An exposed phenylalanine marked the binding site on the target, an HPr family phosphocarrier protein from Anaerostipes. It lay on a hydrophobic helical surface beside the edge of a β-sheet. The binder was a helical miniprotein of 89 residues. All structures and effects on binding described here were predicted computationally, not measured in the laboratory.

Target sequence: MVKKTIQLDTVEDVKTFAAAAGRYDGSVDLKSDRYVINAKSILGIFSLNISHPLELQIEPEKSDYGKFLEEIDEYIIG

Starting binder: SIRLEYVREALEVWRVKLKKQGKIITDEFIDKVLKIFEKVERNEVITSEIMDEAQREIAKLLKELGIDPTEELIDKLGEIMVEAQLKNQ

Structure prediction before any mutation:
């Protein structure tokens, strides 16, 4: 499992991120405080408090892992 | 919590948008959805399974009002929730 810190600043960022996560073949979870949410769940992501950085947890052993990282690179801050 | 306050705001905005589409939700519906999110917030850890159940409960309430609970419609609520959060930044 790979862990990244991400920041989503706008509704458009959330929509773009969720679409990328939806296309990814592996597990993608977001953790914020008490929330641990499947990033492929639109309602789940929108229920998060995105004013804070989120912990992104990625299952890395899929053929599209590199593509996924490229698609979300602009949101990664740590 | 501050998230529940944003849910209330989002539901009122959503009501206005739905009315423009000819879809009417009631104060009772809004109260019930708020209670669903209150129940979610009582959990020590809020997981995807808990949020999926909340979505199914909201879908059931929409069906009771004669509104087709498409994923697109429920996702719009989520979008409004994010918008409410961002307005308060």
């Amino acid at each position: 499992m790979v862990k990244k810190t991400i920041q989503l600043d706008t509704v458009e960022d959330v929509k773009t991120f969720a679409a990328a996560a939806g296309r990814y073949d592996g597990s993608v979870d977001l953790k914020s405080d008490r929330y641990v949410i499947n990033a492929k769940s639109i309602l789940g992501i929108f229920s998060l408090n995105i004013s804070h950085p989120l912990e992104l947890q990625i299952e890395p052993e899929k053929s599209d892992y590199g593509k996924f990282l490229e698609e979300i690179d602009e949101y990664i801050i740590g | 919590s501050i998230r529940l306050e944003y849910v209330r705001e989002a539901l009122e905005v959503w009501r206005v948008k739905l009315k423009k589409q000819g879809k009417i939700i009631t104060d009772e519906f809004i109260d019930k959805v708020l209670k669903i999110f209150e129940k979610v917030e009582r959990n020590e850890v809020i997981t995807s399974e808990i949020m999926d159940e909340a979505q199914r409960e909201i879908a059931k309430l929409l069906k009771e009002l004669g509104i087709d609970p498409t994923e697109e419609l429920i996702d719009k609520l989520g979008e409004i929730m994010v918008e409410a959060q961002l307005k308060n930044q």

In the starting model, binder Ile46 and Ser48 formed backbone hydrogen bonds with the sheet edge around target Val36, while the binder's fourth helix covered target Val11, Phe46 and Ile50. Each mutant was built on and compared with the reference, the best design up to that point. Substitutions always refer to the binder.

## Mutant 1

Ser48His + Gln85Trp was predicted to be deleterious. His48, in the third helix, kept the backbone pairing with target Val36 but lost the hydrogen bond to Asn38. Trp85, in the fourth helix, lay against target Asn49, Ile50 and Ser51, giving up glutamine's hydrogen bonds to the Leu48 and Ile50 backbone. The added bulk apparently did not compensate.

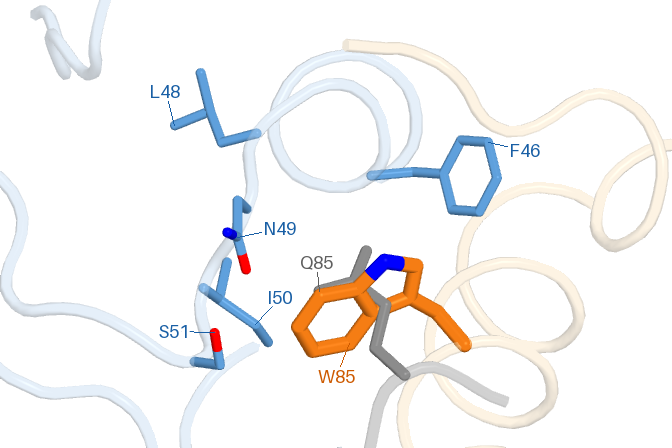
Gln85Trp near target Leu48, Asn49 and Ile50, with the old side chain in gray, the new one in orange and target residues in blue. Throughout, dashed lines are the polar contacts of just the one model drawn; the text goes by what most predictions agree on, which may be fewer bonds.

## Mutant 2

Glu41Arg + Val45Ile was predicted to be neutral. Reversing the charge in the second helix removed a salt bridge to target Arg34 and hydrogen bonds to Arg34 and Tyr35, while loop residue 45 stayed peripheral. The Glu41 contacts therefore seemed dispensable in this setting.

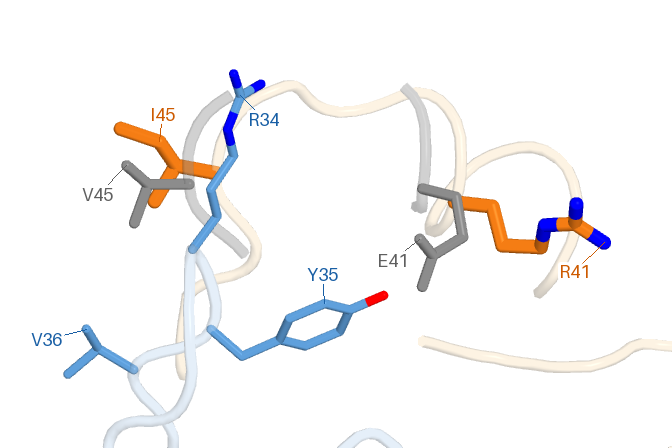
Glu41Arg + Val45Ile beside target Arg34, Tyr35 and Val36.

## Mutant 3

Gly78Ser + Glu79Asp was expected to reduce affinity sharply, and the complex could not be modelled reliably. In the reference's fourth helix, Gly78 grazed target Leu43 and Phe46, and Glu79 lay against Val11, Lys15 and Phe46. Crowding at position 78 or shorter reach at 79 may have been responsible.

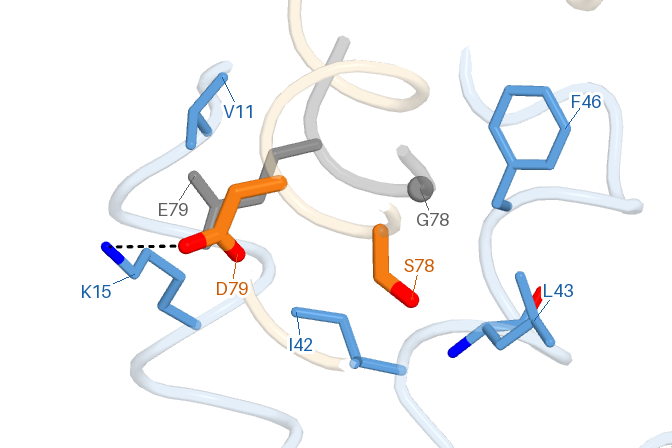
Gly78Ser + Glu79Asp with target Val11, Lys15, Leu43 and Phe46.

## Mutant 4

Glu44Trp + Ile46Met + Glu79Trp + Val82Leu was predicted to be deleterious. Its placement on the target was uncertain, so no single cause emerged. The substitutions altered both the loop beside target Arg34 and Tyr35 and the helical face covering Val11 and Phe46.

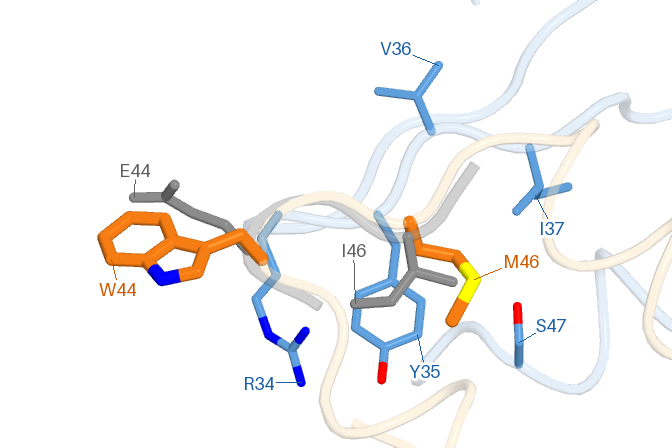
Glu44Trp and Ile46Met near target Arg34, Tyr35 and Val36.

## Mutant 5

A reduction in affinity was expected for Val45Ile + Gly78Ala. Ile45 remained marginal, whereas the new methyl group of Ala78 pressed against target Leu43 and Phe46. Since Val45Ile had appeared in a neutral mutant, alanine was the likelier cause, perhaps by holding the helix away from the target.

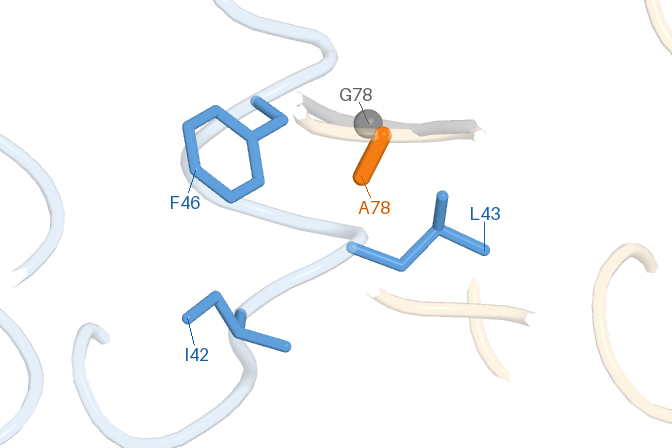
Gly78Ala facing target Ile42, Leu43 and Phe46.

## Mutant 6

Glu79Val + Met81Asn + Val82Phe + Gln85Ser was predicted to be strongly deleterious, and no dependable binding arrangement was found. All the substitutions fell in the fourth helix. Phenylalanine may have overfilled the space among target Val11, Phe46 and Ile50, and serine was probably too short to replace glutamine's hydrogen bonds.

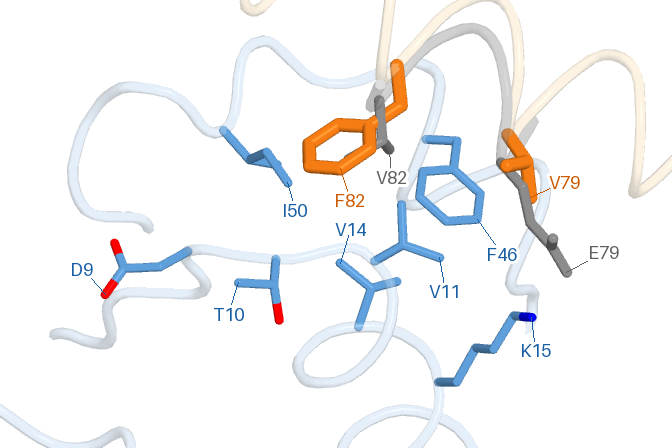
Glu79Val and Val82Phe among target Val11, Lys15, Phe46 and Ile50.

## Mutant 7

Arg3Met + Val45Ile + Val82Ala + Glu83Arg was expected to reduce affinity. Met3, in the first helix, gained contact with target Ser47, and Arg83 still met Val11. However, Ala82 reached only Phe46 of the target, leaving Val11 and Ile50, which suggested an underfilled hydrophobic patch. The salt bridge from binder Glu41 also disappeared.

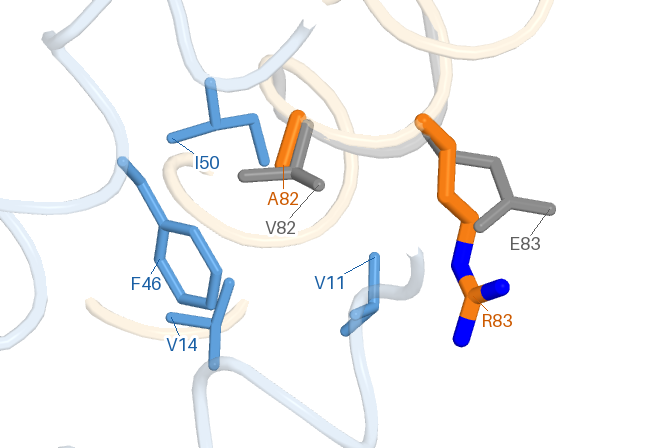
Val82Ala and Glu83Arg near target Val11, Phe46 and Ile50.

## Mutant 8

The predicted effect of Ser48Arg + Glu79Lys was neutral. Arg48 retained the backbone pairing with target Val36 and traded the Asn38 hydrogen bond for a salt bridge to Asp29. Lys79 touched only target Lys15, losing Val11 and Phe46. Gains and losses may have cancelled.

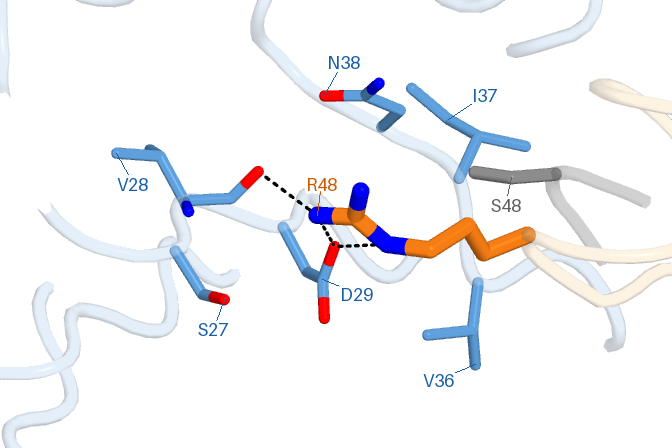
Ser48Arg with target Asp29, Val36 and Asn38.

## Mutant 9

Glu53Asp + Val82Ile was predicted to be beneficial. Residue 53, in the third helix, had no stable target contact in either form. Ile82 rested on target Val14 and Phe46, whereas valine had met Val11, Phe46 and Ile50. The extra carbon plausibly improved the hydrophobic fit, although its effect was not isolated. This mutant became the reference.

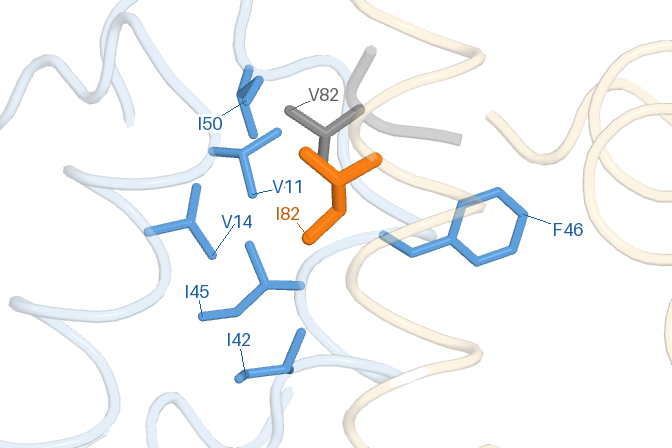
Val82Ile among target Val11, Val14, Phe46 and Ile50.

## Mutant 10

For Gly78Val + Ile82Thr, a large drop in affinity was expected, and the binder could not be positioned with confidence. Valine put a branched side chain where glycine had closely approached target Ile42, Leu43 and Phe46. Threonine brought a hydroxyl to the nonpolar surface of Val14 and Phe46. Either could have disturbed the fit.

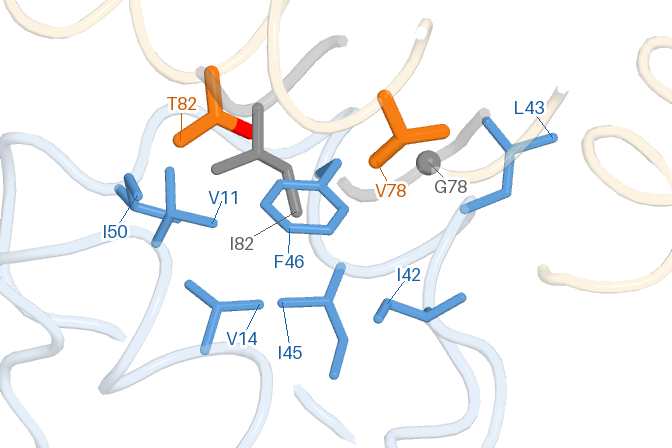
Gly78Val + Ile82Thr near target Val14, Ile42, Leu43 and Phe46.

## Mutant 11

Ser1Tyr + Phe37Met was predicted to be strongly deleterious. Both the N-terminal serine and Phe37, in the second helix, had only brushed the target, and neither replacement made lasting contact. Binder Ile2 lost its interactions with target Tyr35, Phe46 and Ser47, suggesting an indirect effect through displacement of the N-terminus.

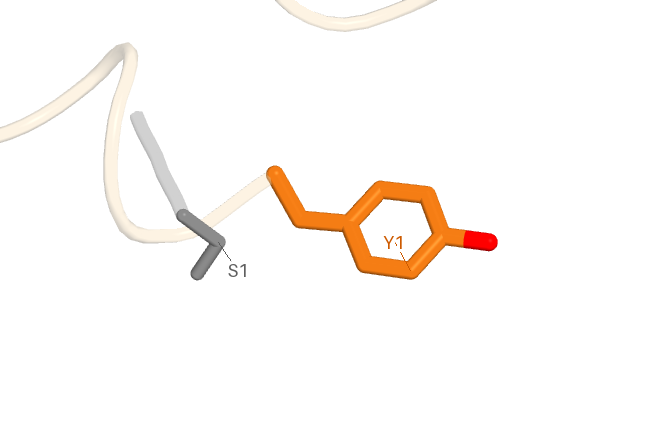
Ser1Tyr, with the previous binder superposed on the new pose and no target residue close enough to be drawn.

## Mutant 12

Val45Phe + Asp75Glu was expected to enhance affinity. Phe45 still only skimmed target Arg34, but the longer Glu75, in the fourth helix, rested on Phe46 where aspartate had met Ile42. Binder Phe37 and Met51 gained contact with target Leu43, while Ile2 and Val7 left Phe46. This repacking may have accounted for the gain, and both substitutions were carried forward.

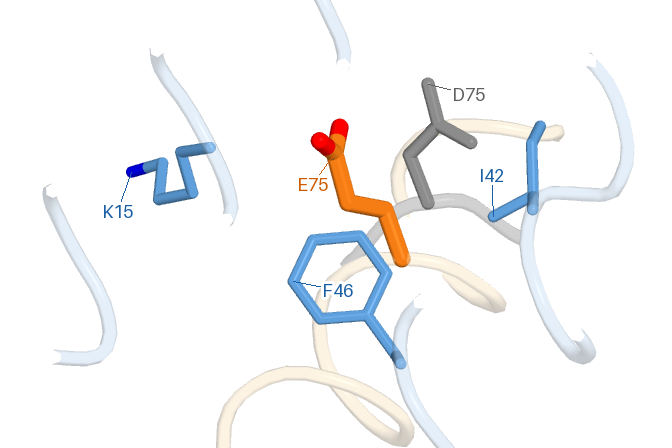
Asp75Glu beside target Lys15, Ile42 and Phe46.

## Mutant 13

Ile24Lys + Glu79Gln + Ile82Thr + Gln85Leu was predicted to be deleterious. Loop residue 24 stayed off the interface. Gln79 lost the salt bridge that glutamate now formed with target Lys15, and Leu85 could not hydrogen-bond to the Leu48 and Ile50 backbone. A new bond from Thr82 to the target Phe46 backbone apparently did not offset these losses.

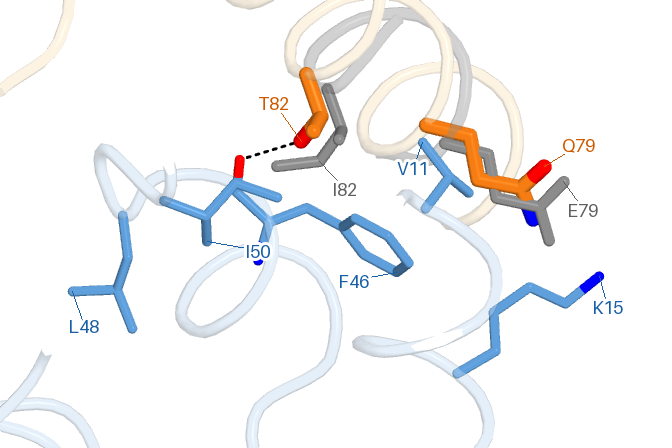
Glu79Gln and Ile82Thr with target Val11, Lys15, Phe46 and Ile50.

## Mutant 14

Enhanced affinity was expected for Trp14Phe + Val16Glu + Glu75Lys + Ile80Glu. Positions 14 and 16 in the first helix and 80 in the fourth made no stable target contact. Lys75 lay on target Phe46 as glutamate had, suggesting that a long side chain suited this position with either charge. The contacts did not explain the gain. All four substitutions entered the reference.

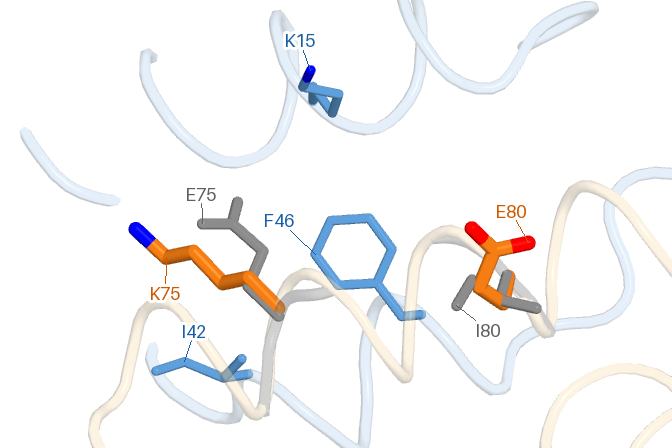
Glu75Lys and Ile80Glu, shown with target Lys15, Ile42 and Phe46.

## Mutant 15

Arg3Phe + Gln85Lys was expected to reduce affinity. In this reference, Arg3 hydrogen-bonded to target Tyr35 and the Ser47 backbone, whereas Phe3 merely grazed Tyr35. Lys85 bonded to the backbone of target Ser47 and Leu48 but lost Ile50 and Asn49. Unlike glutamine's amide, its amine could only donate hydrogen bonds, which may have suited this loop less well.

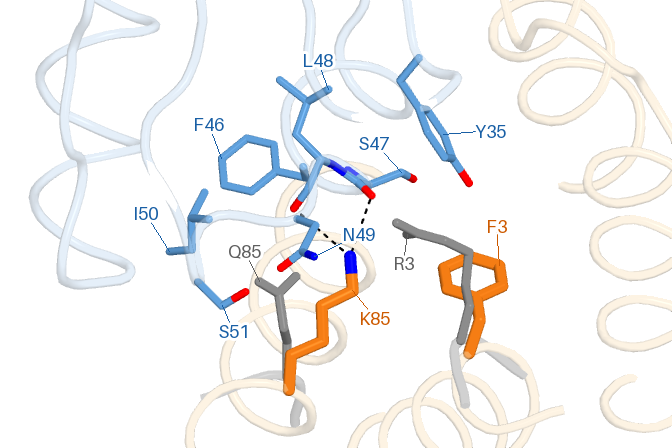
Arg3Phe + Gln85Lys near target Tyr35, Ser47, Leu48 and Ile50.

## Mutant 16

Met51Ile + Gln55Glu, both in the third helix, was predicted to be strongly deleterious. The shorter Ile51 kept target Leu43 and Gly44 but no longer reached Tyr35 and Ile37. Glu55, lacking an amide donor, lost the hydrogen bond to the Leu43 backbone, and binder Asp52 lost its bond to target Ser41. These losses probably loosened the centre of the interface.

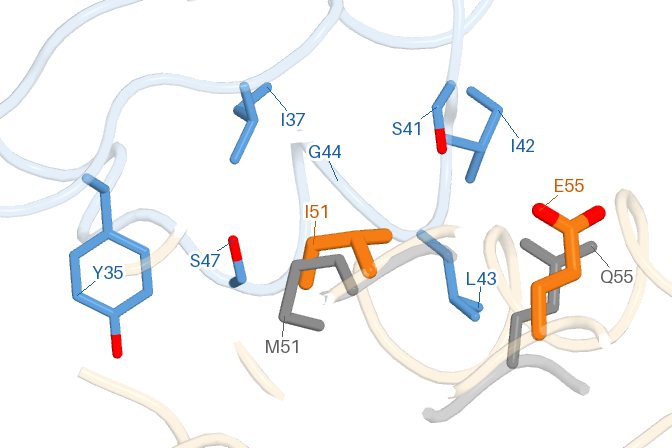
Met51Ile + Gln55Glu against target Tyr35, Ile37, Leu43 and Gly44.

## Mutant 17

Glu41Asp + Glu44Val + Ser48Ala + Gln85Gly was expected to reduce affinity substantially. Asp41 kept the salt bridge to target Arg34 but lost Tyr35, and Val44 remained peripheral. Ala48 preserved the Val36 pairing without serine's bonds to Asn38. Gly85 made no stable contact and may also have weakened its helix. Hydrogen bonds were thus lost at both ends of the interface.

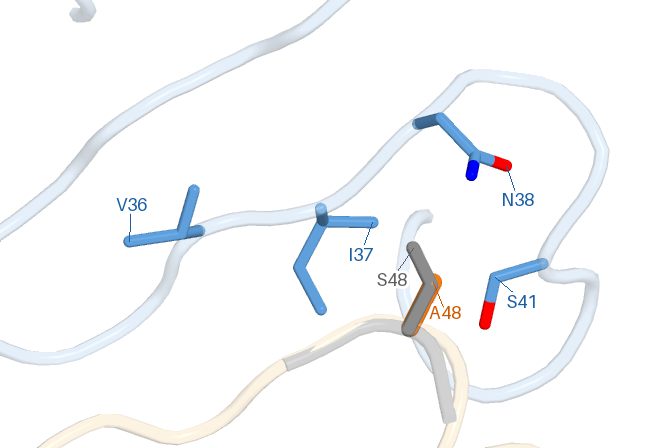
Ser48Ala beside target Val36, Ile37 and Asn38.

## Mutant 18

Phe45Tyr + Glu83Ile was predicted to be neutral. Tyr45 stayed at the fringe near target Arg34, and Ile83 touched Val11 just as glutamate had. Both positions appeared tolerant, and the more hydrophobic residue at 83 brought no evident benefit.

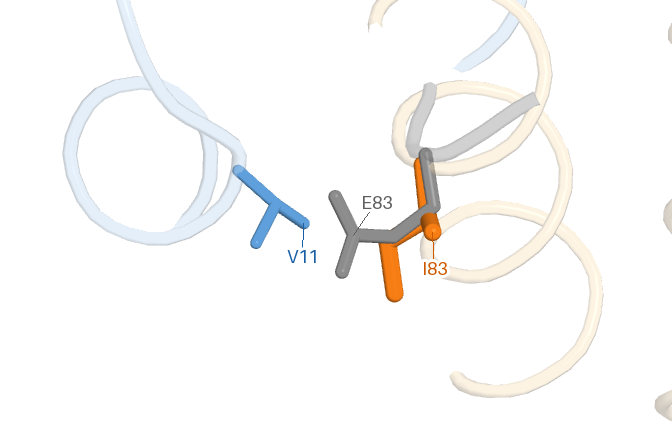
Glu83Ile next to target Val11.

## Mutant 19

A strongly deleterious effect was predicted for Val40Ile + Ile46Leu + Gly78Leu + Gln85Arg, which yielded no trustworthy complex. Positions 40 and 46 had bordered target Tyr35. Leucine at 78 probably crowded target Phe46, and arginine replaced the amide that bonded to Leu48 and Ile50, but the contributions could not be separated.

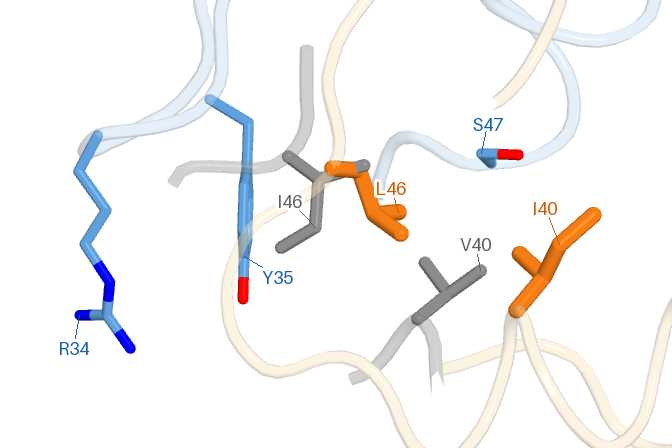
Val40Ile and Ile46Leu near target Arg34, Tyr35 and Ser47.

## Final design and target preferences

Mutant 14 was the best design overall. It had a confidently modelled interface and was predicted to bind far better than the starting binder, from which it differed by Trp14Phe + Val16Glu + Val45Phe + Glu53Asp + Asp75Lys + Ile80Glu + Val82Ile.

Final binder: SIRLEYVREALEVFREKLKKQGKIITDEFIDKVLKIFEKVERNEFITSEIMDDAQREIAKLLKELGIDPTEELIKKLGEEMIEAQLKNQ

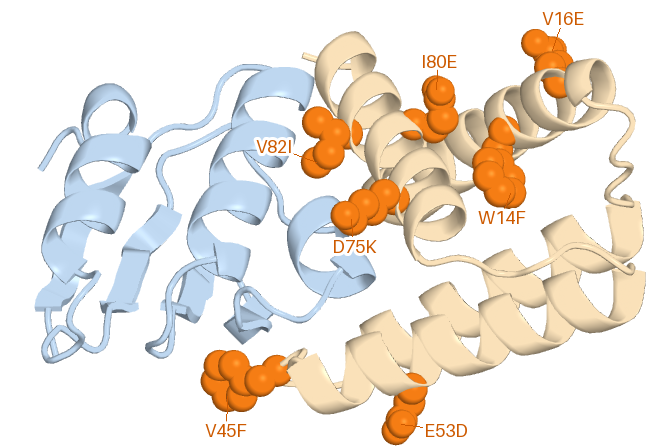
The final complex, with the target in pale blue, the binder in pale orange and side chains differing from the start as orange spheres.

Because substitutions were always combined, preferences at single positions remained inferences. Around target Phe46, the predictions favored a long side chain at binder position 75, glycine at 78 and a medium-sized hydrophobic residue, best isoleucine, at 82. Glu79 paired with target Lys15, although lysine was tolerated there alongside Arg48.

Binder Ile46 and Ser48 held the target's sheet edge through their backbones, and Met51 spanned target Tyr35 to Leu43. The predictions also favored hydrogen-bond donors directed at the target backbone: Arg3 to Ser47, Gln55 to Leu43, and Gln85 to Leu48 and Ile50. Binder positions 41, 45 and 83 appeared more permissive.

Every mutant that added a side chain at 78, replaced Gln85, or put anything other than valine or isoleucine at 82 was predicted to bind less well. The predictions argued against those substitutions, and against shortening Met51 while removing the Gln55 amide.